The starting design is an 85-residue helical minibinder that lays its second helix across strands and loops of endoribonuclease YbeY from Clostridia, with its third helix alongside. Every structure and outcome here is computed rather than measured, and each ranking comes from comparing predicted interfaces.

The target sequence: MKGRAMRAIVTMENQEFESLIRQAVEATLQAEGMERDCEVEVSFASLSEIRRINREQRGVDRPTDVLSFPMEESPEDAPPDPSTGAVFLGSMVLCPEKARAQALEYGHSLEREIGFLTVHSVLHLLGYDHETGEEEEAEMFQKQEAVLRKMGLTR

The starting binder: MTLAERAQKFLRGLRASLPRERFFLFGFARRMVLDLVHAYEQAGSEEEADRAMEAIYEDFYEFLSLIGAEDIVEEIRRFFAEALR

Predicted starting complex, target first:
Amino acid sequence: MKGRAMRAIVTMENQEFESLIRQAVEATLQAEGMERDCEVEVSFASLSEIRRINREQRGVDRPTDVLSFPMEESPEDAPPDPSTGAVFLGSMVLCPEKARAQALEYGHSLEREIGFLTVHSVLHLLGYDHETGEEEEAEMFQKQEAVLRKMGLTR
Amino acid sequence: MTLAERAQKFLRGLRASLPRERFFLFGFARRMVLDLVHAYEQAGSEEEADRAMEAIYEDFYEFLSLIGAEDIVEEIRRFFAEALR
Repeated sequence: MKGRAMRAIVTMENQEFESLIRQAVEATLQAEGMERDCEVEVSFASLSEIRRINREQRGVDRPTDVLSFPMEESPEDAPPDPSTGAVFLGSMVLCPEKARAQALEYGHSLEREIGFLTVHSVLHLLGYDHETGEEEEAEMFQKQEAVLRKMGLTR
Repeated sequence: MTLAERAQKFLRGLRASLPRERFFLFGFARRMVLDLVHAYEQAGSEEEADRAMEAIYEDFYEFLSLIGAEDIVEEIRRFFAEALR
């Protein structure tokens, strides 16, 4: 190994799925070649709470599985956290009720679904956007599946 | 207390005051406060500090107003006005 691996710092209010989410964040950042330590904030919301946020922020009045709020500045432009040394990438809001429903619908484990949504959100925090075209959507999906395979979270 | 220490105490109070539906804003508020402390500490003059900090207020105000959270910027501005009096 030539250099030290970057560390992912995950700040969460609710400790549900902590180990899984930390692993998914770190695996995604490593797969994307991030060299600096990074911080991601994770919040959890009920169906009604995430619907309200989705309406207010995106103009969509329905529940969703995850919302991502990236920092607008690039990581290299932001000063590091003085206590941790990490660069803050932004925050994500995850709805466990929606994730449970989706896991059942798709025939996946809840663990697989939470992992998928976490990887998906981290890619958004890094600037990927699946709504810009079919090629971008396919690239993002391939990246997500590759990370999940590496984590042992297959269909 | 140093400015950095006062800022950390302020952030703990801010976090405690946020309703649950606004928790996702705390990371942005923390980033803003850390940027402001850094700008103040790096400045070579009061004028340089004021200019750098005002630029940070403007950037975050633009972003946070899009999500209805400009009150967070105003609360942070009030904290620094008092802390640097």

In the middle of the interface, binder F24 rests against target I53, F69 and V93, while binder F28 sits among target F69, P70, M71 and F88. Around them, binder R20, E21 and R30 form salt bridges, and binder R31 reaches the target's loop backbone at P79.

What does F63R do on the binder's third helix? The mutant ranks far better. Phenylalanine only leaned against target E72, whereas arginine forms a salt bridge with it, lies along target M71 and hydrogen-bonds to that residue's backbone. A long, positive side chain seems a much closer match for this acidic loop, and the mutant becomes the working design.

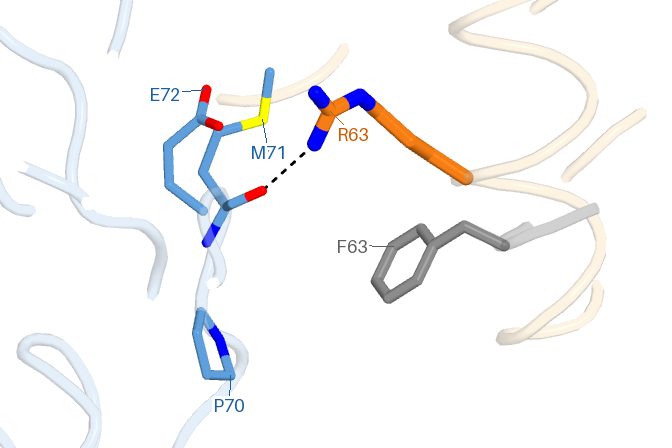
F63R beside target P70, M71 and E72, with the old side chain in gray, the new one in orange and target residues in blue. Each close-up shows one of several predicted models, with close polar atoms joined by dashes; only those that persist from model to model count as bonds in the text.

How do F23L and F24Q fare together on the second helix? They rank far worse, and the binder can no longer be placed with confidence. F23 had touched target E13, and F24 had covered target F69 and V93. Putting a polar amide on that hydrophobic patch is a plausible cause, though the two changes cannot be separated.

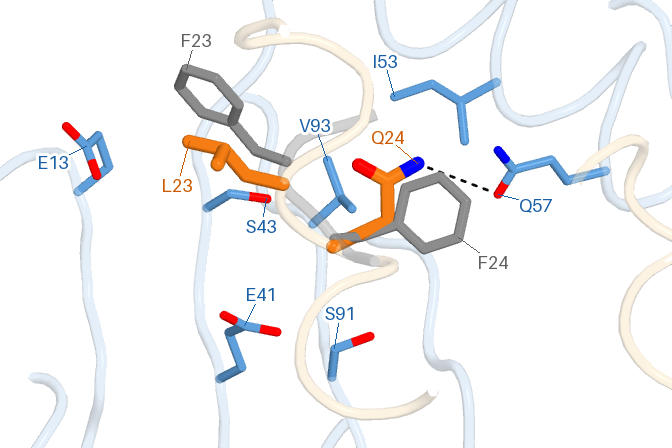
F24Q and F23L, with target residues including E13, I53, Q57 and V93.

What about R31E with L34F, farther along that helix? This pair ranks far worse too, leaving no reliable pose to inspect. R31 had donated hydrogen bonds to the backbone of target P79 and P80, while L34 only grazed the loop. Glutamate cannot donate those bonds and would bring negative charge near target D81, which may account for some of the drop.

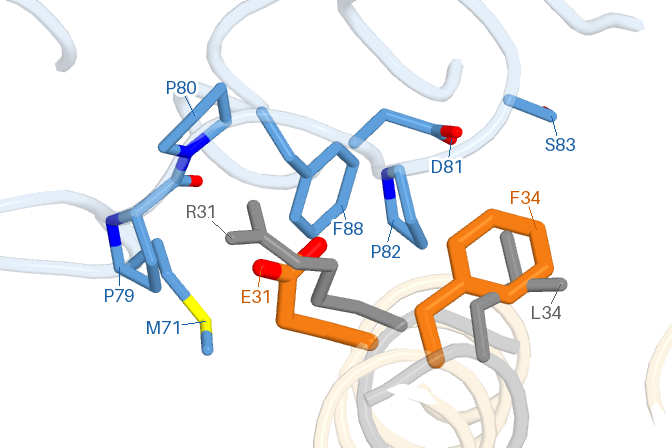
R31E and L34F by the target loop from P79 to S83.

What happens when L25H accompanies I67Y? The mutant ranks better, and both changes join the working design. On the third helix, tyrosine keeps the isoleucine's backbone hydrogen bond to target Q57, adds contact with target F69 and hydrogen-bonds to the backbone of target P70. A ring with a polar tip can serve both roles. On the second helix, H25 brushes target Q57 where leucine had no steady contact, so it may also contribute.

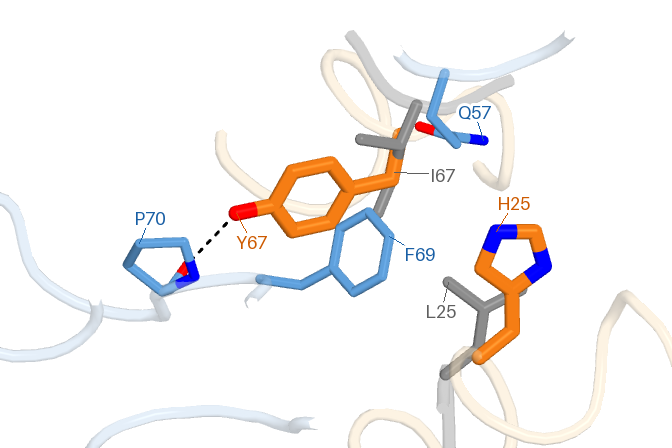
I67Y and L25H near target Q57, F69 and P70.

How does the second helix take L34E alone? The result ranks worse. Leucine has no lasting target contact in the working design, but glutamate lands close to target D81, and binder R31 loses its salt bridges to target E39 and D81. Repulsion between the neighboring acids is the likely cost.

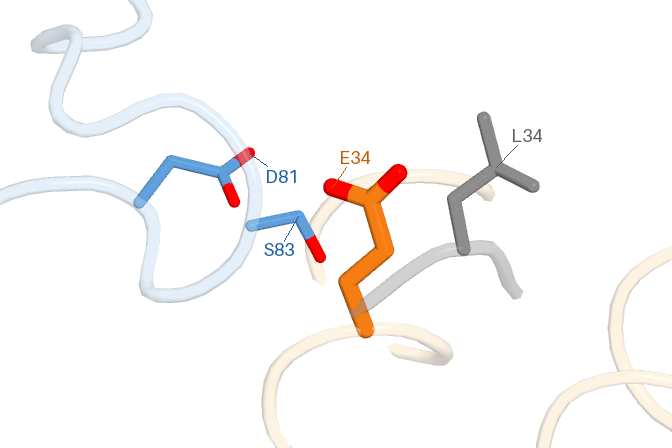
L34E next to target D81 and S83.

What comes of pairing F23N with Y67I? It ranks worse than the working design. Returning to isoleucine gives up the contact with target F69 and the hydrogen bond to target P70. Binder position 23 merely trades a faint touch on target E13 for faint touches on E41 and S43. This fits a useful role for the tyrosine, without isolating it.

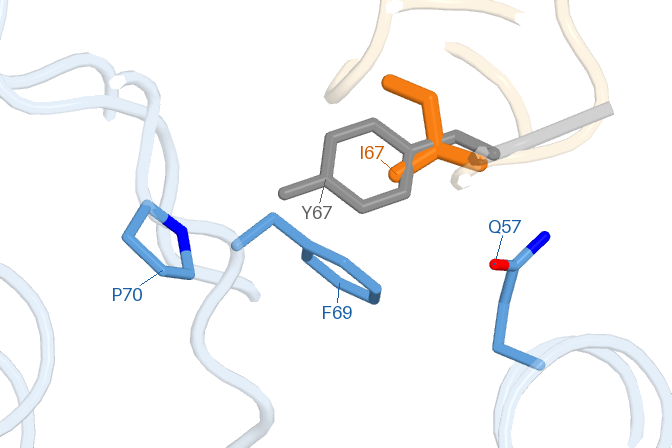
Y67I with target Q57, F69 and P70.

Where do F28V and R31Q leave the design? They rank far worse, with no dependable placement on the target. F28 had filled a broad site lined by target F69, P70, M71 and F88, and R31 had paired with target E39 and D81. Valine is probably too small for that site, and glutamine lacks the charge; either loss could matter.

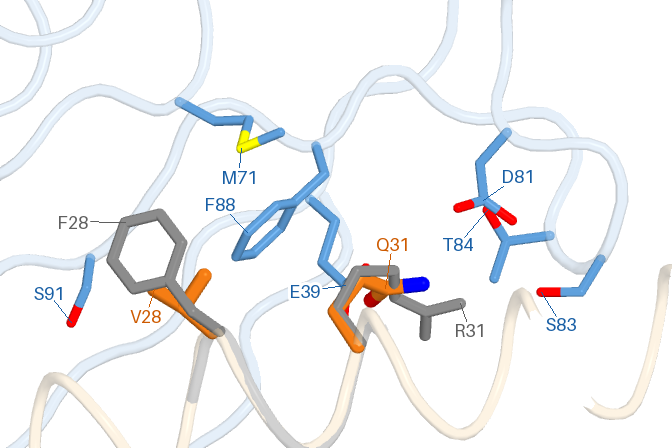
R31Q and F28V laid onto the earlier design's pose, with target E39, M71, D81 and F88.

What is the effect of R20N, F23K and R30S, all on the second helix? The trio ranks far worse. N20 stays against target E49 and hydrogen-bonds to it and to the backbone of target F44, while K23 turns a light touch on target E13 into a salt bridge. Serine, however, loses R30's bridges to target E39 and E41, and binder R31 loses its bridges too. The new bonds apparently cannot make up for leaving those acids unpaired.

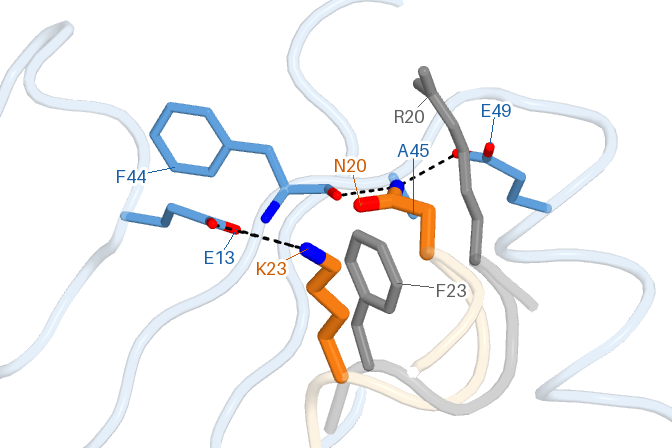
R20N and F23K near target E13, F44 and E49.

And R20P, E21Q and R30K together? This mutant also ranks far worse. Proline remains against target E49, and lysine keeps a bridge to target E39, but Q21 loses the glutamate's bridge to target R52. The whole binder shifts, drawing its F28 away from target P70, F88 and G90. That disturbance of the center may matter more than any one local contact.

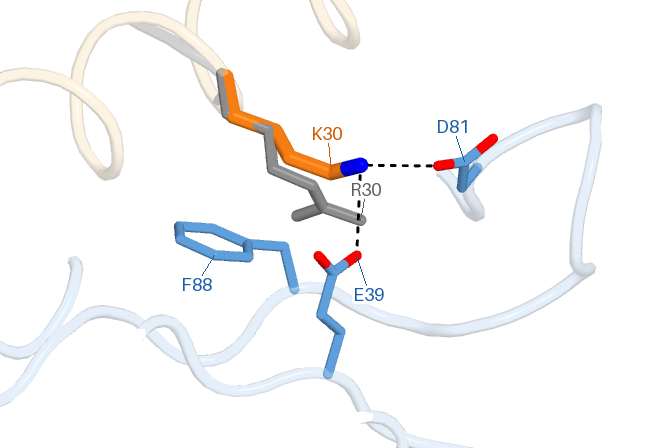
R30K with target E39, D81 and F88, the old binder laid onto the new pose.

How does the combination of K9E, L34K and D59R compare? It ranks better, so all three changes carry forward. Where leucine had no steady partner, K34 forms a salt bridge with target D81 and a hydrogen bond with target S83. On the third helix, D59 only skimmed target M71, but arginine lies against M71 and P79 and pairs with target E72. Position 9, on the binder's first helix, makes no stable contact either way. Matching the acidic loop with positive charge is the likeliest explanation.

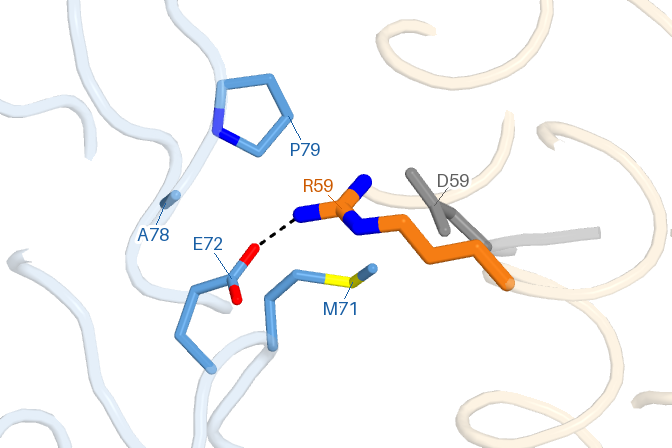
D59R beside target M71, E72 and P79.

What does F26L do? The ranking is about the same, and the working design keeps its phenylalanine. Both side chains only graze target E41 from the second helix, suggesting that the ring adds little to the interface.

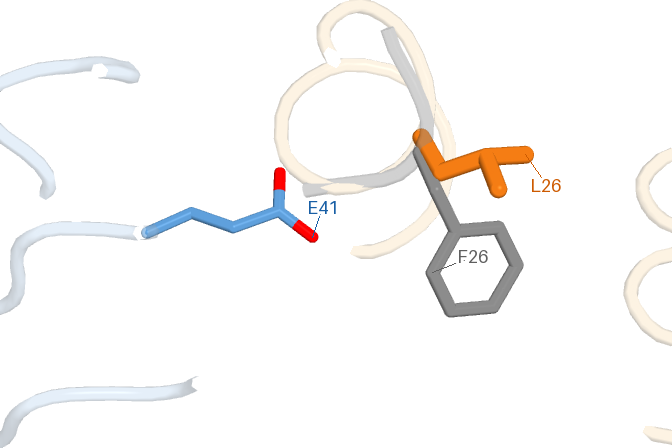
F26L near target E41.

What about G27N, one residue along? It ranks far worse. Glycine made a backbone hydrogen bond to target E41. Asparagine sits against E41 and hydrogen-bonds to target S43 and S91, but binder F24 loses its own backbone bond to S91. The helix probably lies so close to the target's strands here that an added side chain crowds the fit, even while making bonds.

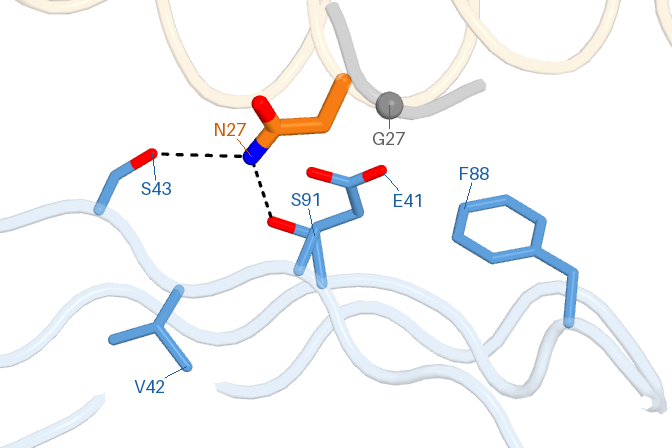
G27N among target E41, S43, F88 and S91.

How does R20Y play out near the start of the second helix? The mutant ranks worse. In the working design, arginine bridges to target E13 and E49 and hydrogen-bonds to the backbone of target F44. Tyrosine keeps touching E49 and finds a hydrogen bond to target R52, but a neutral ring seems a poor trade for a positive charge between two acids.

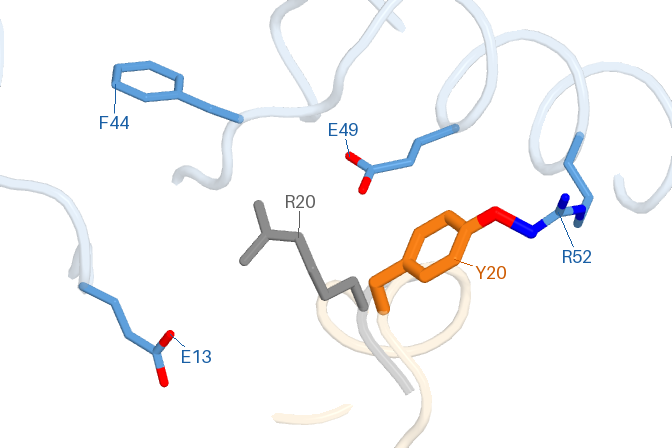
R20Y with target E13, F44, E49 and R52.

What follows from E21D plus D35I? The two rank roughly level with the working design and are not kept. The shorter acid still pairs with target R52 and touches target I53. Isoleucine settles against target P79 and P82, where D35 had only brushed P82. Nearby, binder R31 gains salt bridges while it and K34 give up hydrogen bonds, so gains and losses may cancel.

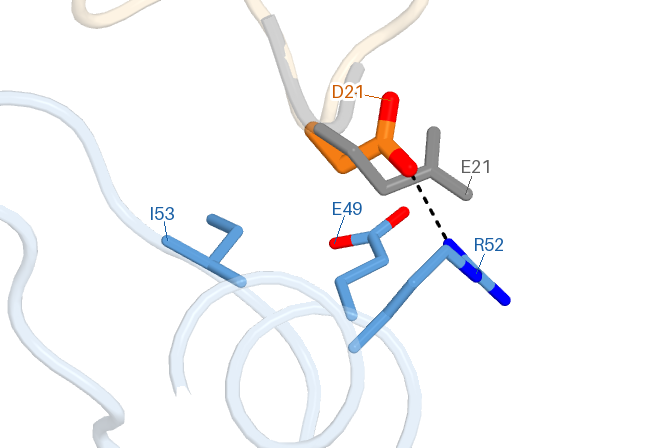
E21D beside target E49, R52 and I53.

What happens with F24H at the center of the interface? It ranks about the same, and F24 stays. Histidine preserves the contacts with target I53, F69 and V93, along with the backbone hydrogen bond to target S91. A flat ring may matter more here than strict hydrophobicity, which would also fit the earlier result for the mutant containing F24Q.

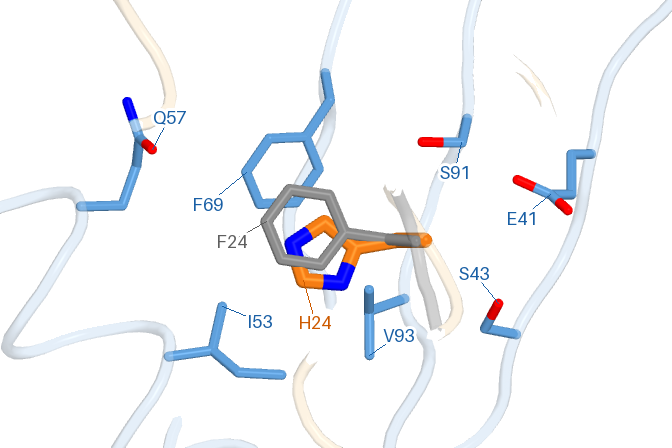
F24H with target residues including I53, F69, S91 and V93.

How do F26L, R30E and D35Y do as a group? They rank worse. R30 had touched target T11 and paired with target E39; glutamate instead faces the like charge of target E41. Y35 makes fuller contact with the target loop at D81 and P82, and L26 has no steady partner. Since F26L alone made little difference, the charge reversal is the natural suspect, though the tyrosine could share the blame.

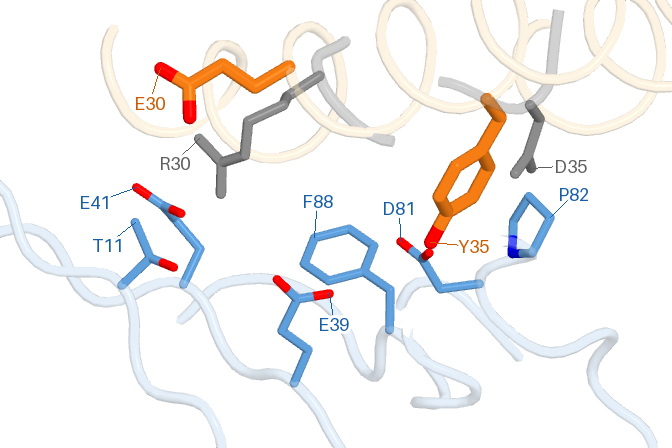
D35Y and R30E near target T11, E39, E41, D81 and P82.

Where does R31M with R59F land? It ranks far worse, and the binder moves on the target. Methionine lies against target T11, E39, E41 and F88, without R31's hydrogen bonds to the loop backbone. F59 meets target D81 and P82, giving up the arginine's bridge to target E72. Hydrophobic contact seems unable to hold the arrangement that those directional bonds supported.

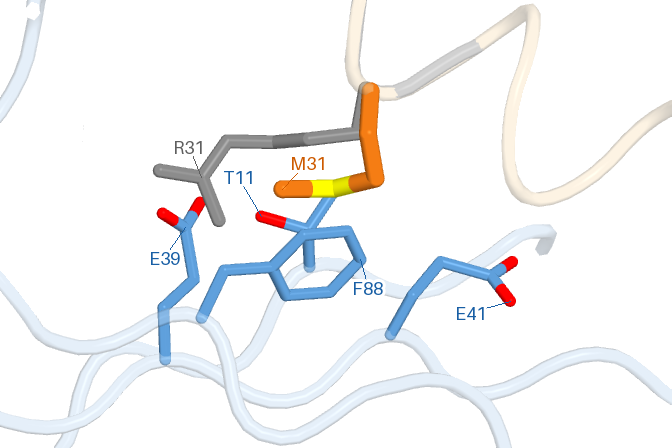
R31M with target T11, E39, E41 and F88, the old binder laid onto the new pose.

What does R31V do by itself? This mutant ranks worse. Valine still touches target F88, but it cannot reproduce arginine's hydrogen bonds to the backbone of target P79, P80 and A86. The single change shows that R31 matters in its own right, probably for its reach and its hydrogen-bonding tip.

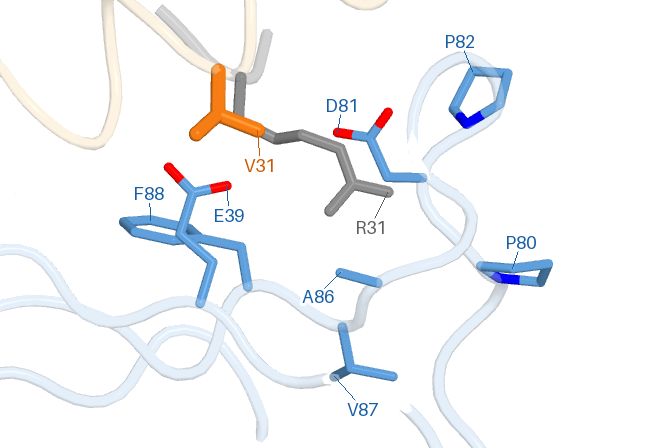
R31V near target P80, D81, A86 and F88.

The best design overall carries K9E, L25H, L34K, D59R, F63R and I67Y. It ranks far better than the start, and its interface is predicted with confidence.

Its sequence: MTLAERAQEFLRGLRASLPRERFFHFGFARRMVKDLVHAYEQAGSEEEADRAMEAIYERFYERLSLYGAEDIVEEIRRFFAEALR

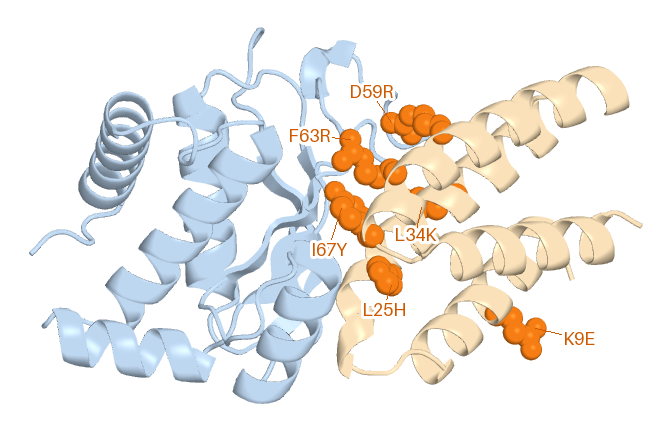
The whole final complex, with the target in pale blue, the binder in pale orange and side chains that differ from the start as orange spheres.

Against this target, the predictions favor an aromatic center with a mostly positive rim. At the center, binder position 24 suits a ring, phenylalanine or histidine, over target I53, F69 and V93. Binder F28 fills the site by target M71 and F88, and glycine at binder position 27 appears to let the helix lie close. Binder Y67 extends this center to target F69 and P70, though it was only tested alongside other changes.

On the rim, the favored side chains are long and basic: binder R20 for target E13 and E49, R30 for target E39, and R31, K34, R59 and R63 for the acids and exposed backbone of the target loop from P70 to A86. Single changes support R20, R31 and R63 most directly. Binder position 21 is the exception, with glutamate or aspartate facing target R52, and positions 26 and 35 look more forgiving. The predictions argue against acids at binder positions 30, 31 and 34, added bulk at 27, losing the central rings, and swapping the rim's arginines for uncharged side chains.